A phenylalanine sits in the middle of the binding site on this phosphoethanolamine/phosphocholine phosphatase from flowering plants (Mesangiospermae), at the end of a run of valines along a β-strand. The starting design, a 69-residue minibinder, pairs its first strand with that strand and lays two helices against the surrounding surface. All structures and binding outcomes described here are computed from modeled complexes rather than measured.

Target sequence: MASASAPEVVVVFDFDRTIIDWDSDDWVITKLGAADAFQRLRPTMRWNPLMDRMMAELHARGKTPEDIRDCLRSAPLDTHVVSAVKTAAALGCDLKVVSDANTFFIETVLAHHGVLGCFSEIVTNPASVDADGRLRISPFHDPASAPARLQPLP

Starting binder: MKKIFFMILTPEDSEDDEEIKKIIKELKEALEKLAEYKAKKDKDLEVDIKYLKFDPSYIFDLFKLFFDD

Computed backbone of the complex, before any changes:
Amino acid sequence: MASASAPEVVVVFDFDRTIIDWDSDDWVITKLGAADAFQRLRPTMRWNPLMDRMMAELHARGKTPEDIRDCLRSAPLDTHVVSAVKTAAALGCDLKVVSDANTFFIETVLAHHGVLGCFSEIVTNPASVDADGRLRISPFHDPASAPARLQPLP
Amino acid sequence: MKKIFFMILTPEDSEDDEEIKKIIKELKEALEKLAEYKAKKDKDLEVDIKYLKFDPSYIFDLFKLFFDD
């Protein structure tokens, strides 16, 4: 069995404040005019339900998923980030994102800057557009539900 | 305060693999350069690069480790 020459180095990137220089949730909420609702609601809810509620607030204000994409695309991406991602990919590393943002935000930014294809996996909160045109953000769920899965990494 | 996180995960028994060592060296240089530029922009950021031996089957547990604070 000869798999000896395949490099199996995995590089994991956080998204907010790592790939981008901003918090993507704050960026979207502020730029699309929902900062007042965010301030009012933030002390009353945990983060994931709060983010889904903020998508409802944007929807009520007439903001569409495409408005959210345009907002995300307006944020700059540091060329040093693009260089680091491309260097890791050229070295044959397996690149992944692990993030407390969501699939819609992350994929929009990475695709816009031409680096989405460098990543083999994005581990984050799933997001989708529902039948009413509202973005929905669900909490990340581990596919396995065994209690032993609470054990820490080595 | 926000932390910048990168993880470099290598296979078990890779300590003597010269190809992997070269990859790690070049990757470390690229990530440290990026971290240096980020720290210049925001002096309140902490930069953390972790080097771990990793079984990829536990990637979901990494999500909790990153954001379980």

Each trial mutates the baseline, meaning the best design so far, and all mutations are in the binder.

## Trial 1: K2R/E26A

Per the model, K2R/E26A probably leaves recognition of the target intact, and the baseline stays. Arginine on the first strand rests against target R17 as lysine does, with the two positive charges close together. On the first helix, alanine retains the contact with target L91, suggesting that the glutamate carboxylate is dispensable.

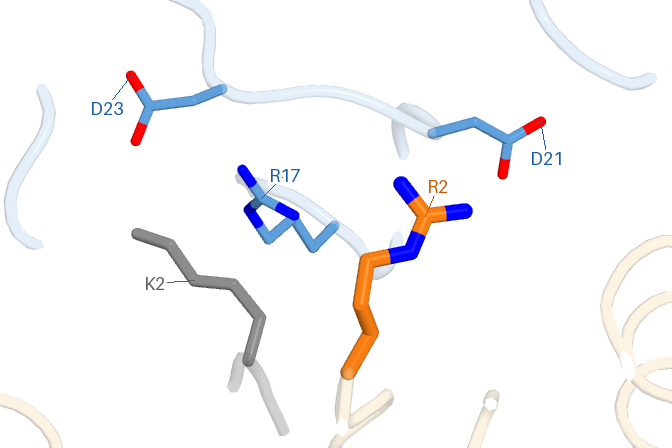
K2R beside target R17, D21 and D23, with the old side chain in gray, the new in orange and target residues in blue. Dashes in these pictures mark polar contacts in a single prediction; only those that persist from model to model count as bonds in the text.

## Trial 2: D13E/F67Y

For the D13E/F67Y variant, predicted binding strength persists, and neither mutation is kept. Both lie in loops. Binder position 13 makes no stable contact with either acid, while tyrosine gives up only a glancing touch on target V98.

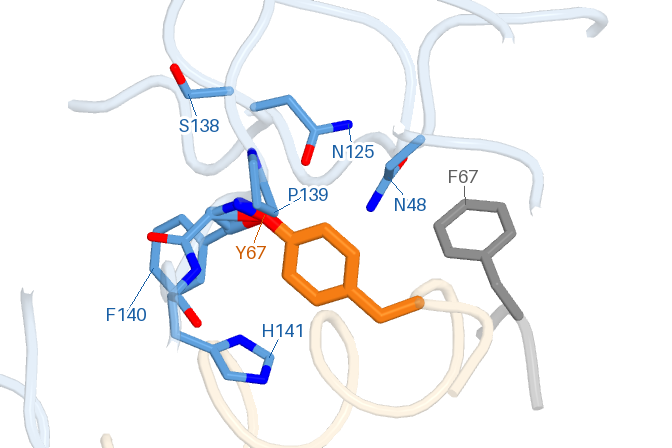
F67Y, with the old binder laid onto the new pose, near target N48, N125, S138, P139, F140 and H141.

## Trial 3: D16E

D16E matches the baseline in the predictions and is set aside. Neither acid engages the target from this loop position, so the extra methylene apparently has nothing to act on.

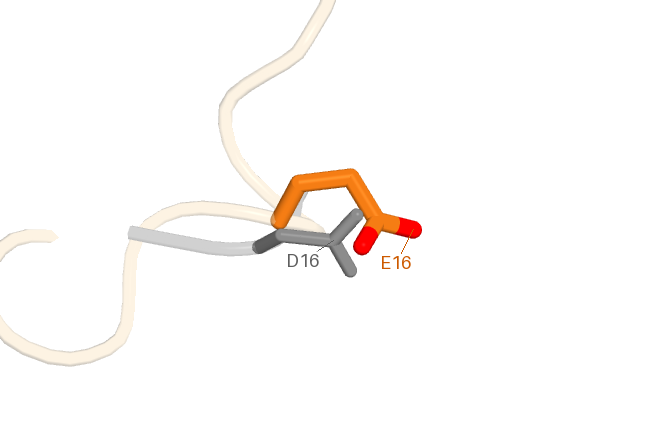
D16E, with no target residue near enough to draw.

## Trial 4: E26D

The binder with E26D is expected to bind about as well as the baseline, which stands. Aspartate still lies against target L91, although binder F66 loses its contacts with target V12 and V98. Together with the earlier alanine, this suggests a tolerant helix position.

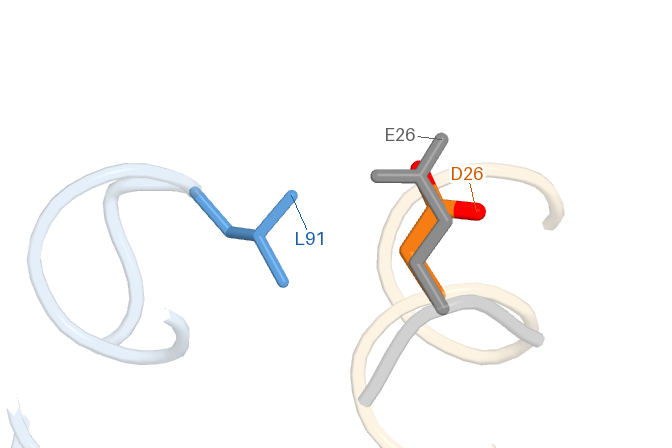
E26D beside target L91.

## Trial 5: F6Y

Modeled binding after F6Y moves neither up nor down, and phenylalanine stays. Either ring on the first strand meets target F13, the central phenylalanine, and target T18. The added hydroxyl finds no new partner.

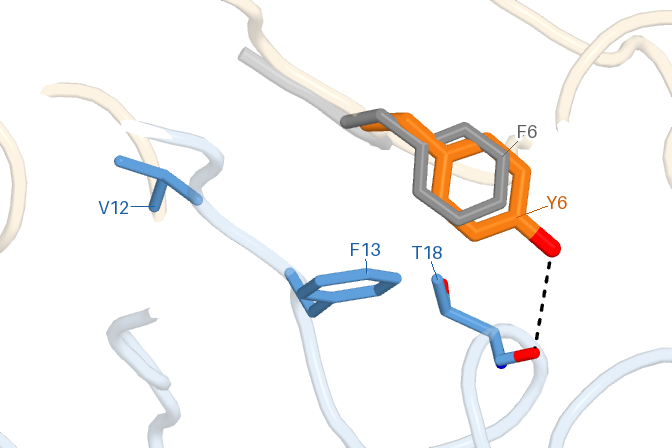
F6Y with target V12, F13 and T18.

## Trial 6: D42N

D42N probably preserves recognition, according to the model, and is not adopted. This loop residue has no lasting target contact in either form, which may explain why removing its charge matters little.

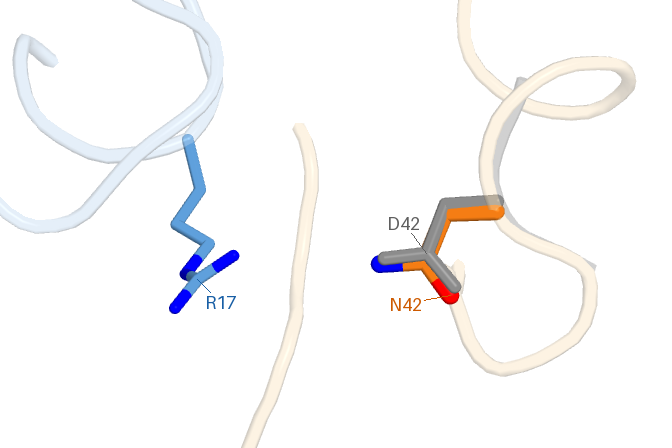
D42N near target R17.

## Trial 7: F5I/L31F

For F5I/L31F, predicted binding strength grows, and the pair enters the baseline. On the first helix, binder L31 contacts only target F13, whereas F31 spans target V11, F13 and A84, as a broad ring can on a nonpolar surface. On the first strand, binder I5 loses the backbone hydrogen bonds that F5 makes to target D14 and T18. The ring is the more obvious source of the gain, but neither mutation is tested alone.

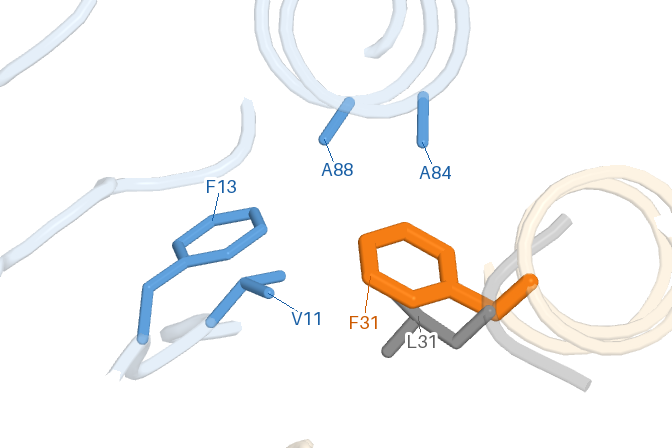
L31F among target V11, F13, A84 and A88.

## Trial 8: I4G

I4G outperforms the baseline in the predictions and is carried forward. Isoleucine leans on target R17 and T18, while glycine merely grazes them and target D14. The neighboring binder I5, however, gains backbone hydrogen bonds to target D14 and T18. Less bulk or more flexibility plausibly lets this end of the strand pair again.

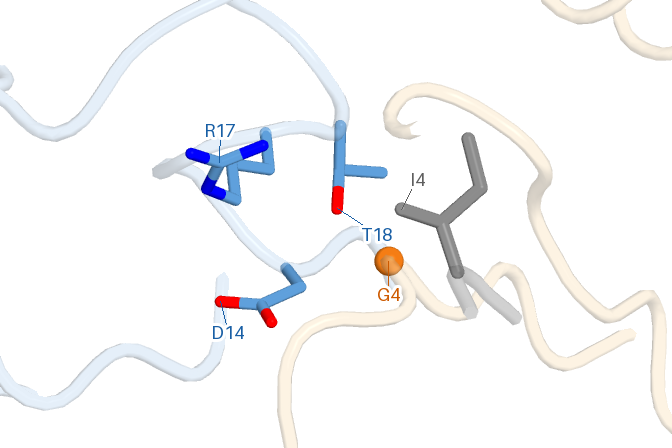
I4G beside target D14, R17 and T18.

## Trial 9: L62H

The binder with L62H is predicted to outbind the baseline and replaces it. Leucine on the second helix only brushes target V12 and V98, and histidine has no stable contact, so its own interactions do not explain the gain. The effect may be indirect: binder M7 and F63 settle against target V12, though some other contacts lapse.

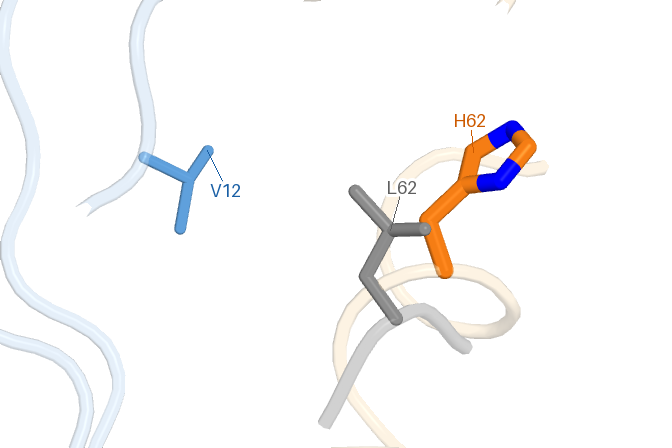
L62H near target V12.

## Trial 10: P11L

Computed binding moves upward after P11L, which joins the baseline. Both residues lie against target E8, but leucine adds a backbone hydrogen bond with it, extending the strand pairing. Proline lacks an amide hydrogen and restricts the backbone, so replacing it probably allows a more regular strand.

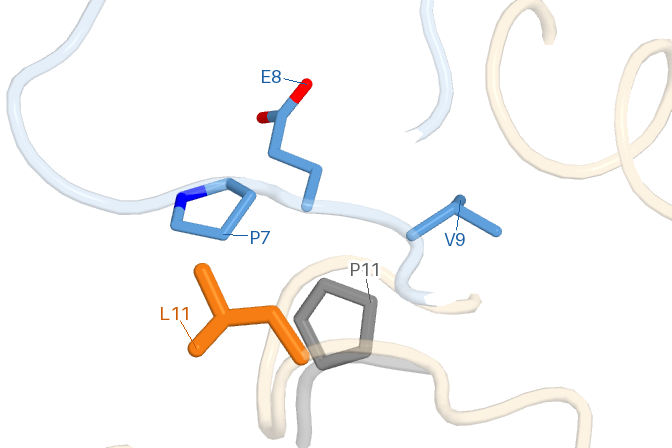
P11L alongside target P7, E8 and V9.

## Trial 11: F54M

Per the model, F54M severely impairs recognition, and it is discarded. Phenylalanine on the second strand covers target V10, whereas methionine holds no stable contact. The backbone bond between binder L11 and target E8 also disappears, suggesting that the rigid ring supports this end of the sheet.

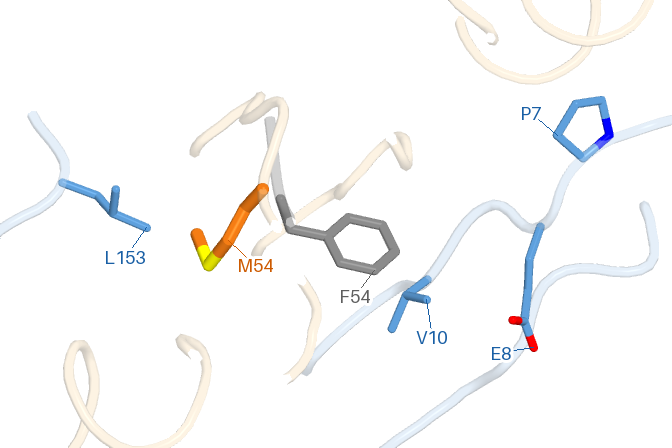
F54M with target P7, E8, V10 and L153.

## Trial 12: L11N

For L11N, predicted binding strength shrinks, so leucine remains. Asparagine scarcely reaches target E8 and loses the backbone bond despite having an amide hydrogen. Removing proline thus seems insufficient by itself, and leucine's nonpolar bulk or greater strand preference probably contributes.

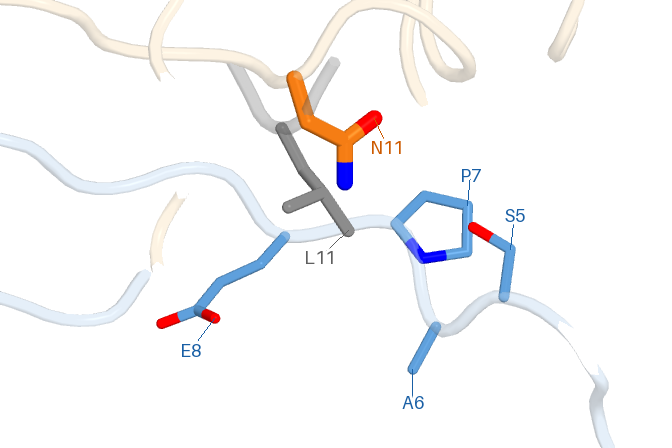
L11N alongside target S5, A6, P7 and E8.

## Trial 13: I24M

I24M stands level with the baseline in the model and is not retained. Isoleucine on the first helix sits against target V9, while methionine only skims it, so this contact appears to be a minor one.

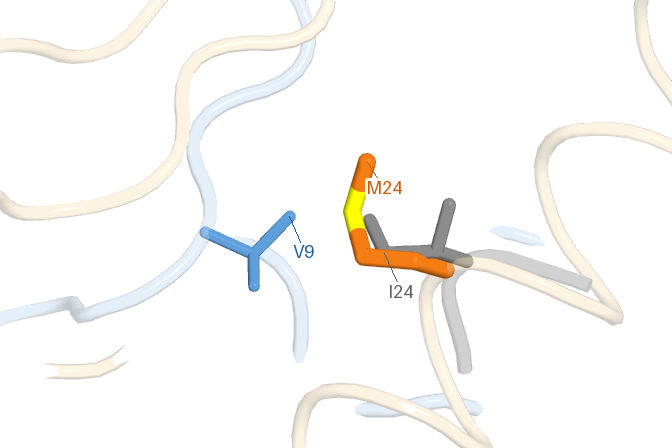
I24M beside target V9.

## Trial 14: I23T/L45K

The binder with I23T/L45K is predicted to fall far below the baseline and is dropped. On the first helix, the smaller, more polar threonine keeps target L91 but loses target V9. On the second strand, lysine trades a faint contact with target R17 for a salt bridge to target D21. Lost nonpolar packing may outweigh the new charge pair, although the two effects cannot be separated.

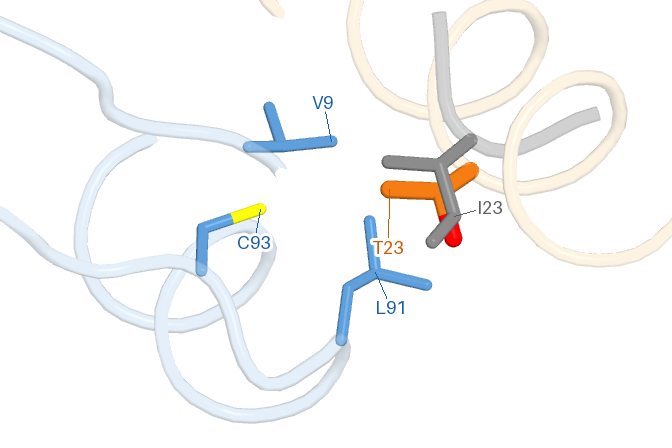
I23T with target V9, L91 and C93.

## Trial 15: L27A

Modeled binding after L27A moves sharply downward, and the baseline holds. Leucine on the first helix fills the space among target V11, A88, L91 and C93. Alanine only grazes the last two, and the binder shifts on the target, consistent with the loss of a hydrophobic anchor.

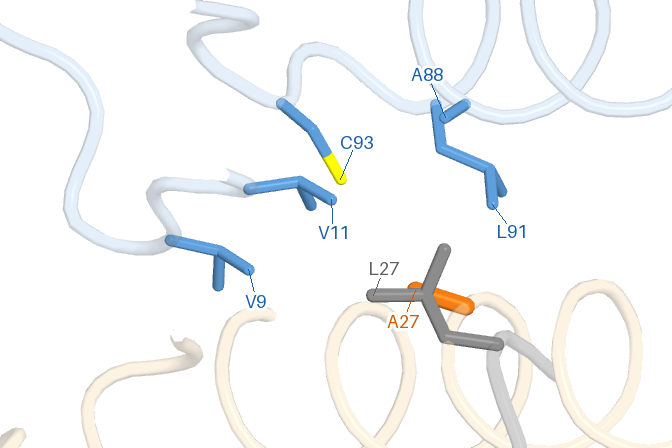
L27A among target V9, V11, A88, L91 and C93.

## Trial 16: Y37R

Y37R greatly impairs predicted recognition and is rejected. Tyrosine on the first helix lies against target D78 and H80 and hydrogen-bonds to the aspartate. Arginine forms a salt bridge with target D78 and both touches and hydrogen-bonds to target H80, so the local contacts hardly explain so large a loss. The ring may help position the helix, since binder K38 also stops packing against target T18.

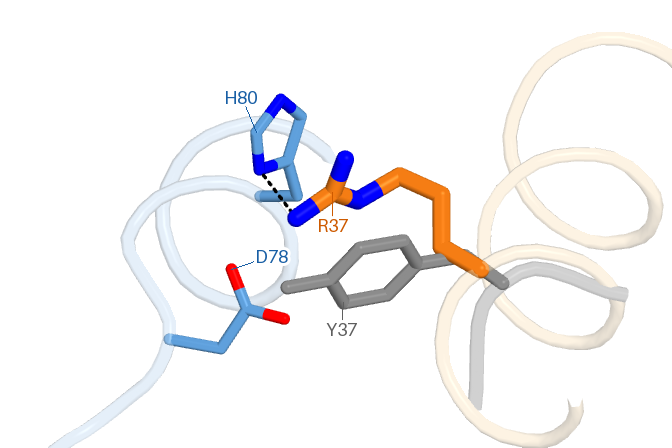
Y37R beside target D78 and H80.

## What the predictions favor

The best design is that of trial 10, which carries I4G/F5I/P11L/L31F/L62H. It is predicted to bind far better than the starting design, and its interface is modeled with confidence.

Final binder: MKKGIFMILTLEDSEDDEEIKKIIKELKEAFEKLAEYKAKKDKDLEVDIKYLKFDPSYIFDHFKLFFDD

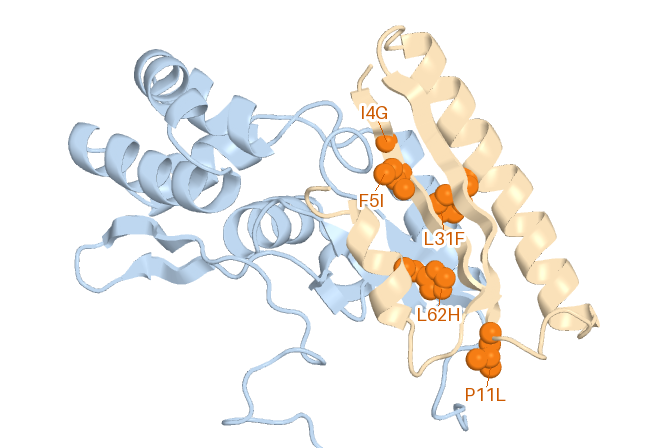
The whole final complex, with the target in pale blue, the binder in pale orange and side chains that differ from the start as orange spheres.

The predictions favor an extended strand pairing, in which binder I5, M7, L9 and L11 form backbone bonds with target D14, V12, V10 and E8, respectively. The ends of this binder strand are sensitive: glycine is preferred to isoleucine at position 4, and leucine to proline or asparagine at position 11.

Around the strand, the model favors substantial nonpolar side chains. Binder L27 and F31 occupy the surface around target V11, F13 and A88, binder I23 meets target V9, and binder F54 covers target V10, although the evidence for positions 23 and 31 comes from paired mutations. Binder F60, F63, F66 and F67 spread over the patch around target V12, V98 and V123, while histidine is preferred to leucine at nearby binder position 62. At the polar edge, tyrosine suits binder position 37, and binder K38 pairs with target D21.

The predictions argue against shrinking binder L27, replacing the rings of binder F54 and Y37 with flexible chains, or giving up packing for a new salt bridge. Conservative changes in loops that scarcely reach the target offer no predicted gain.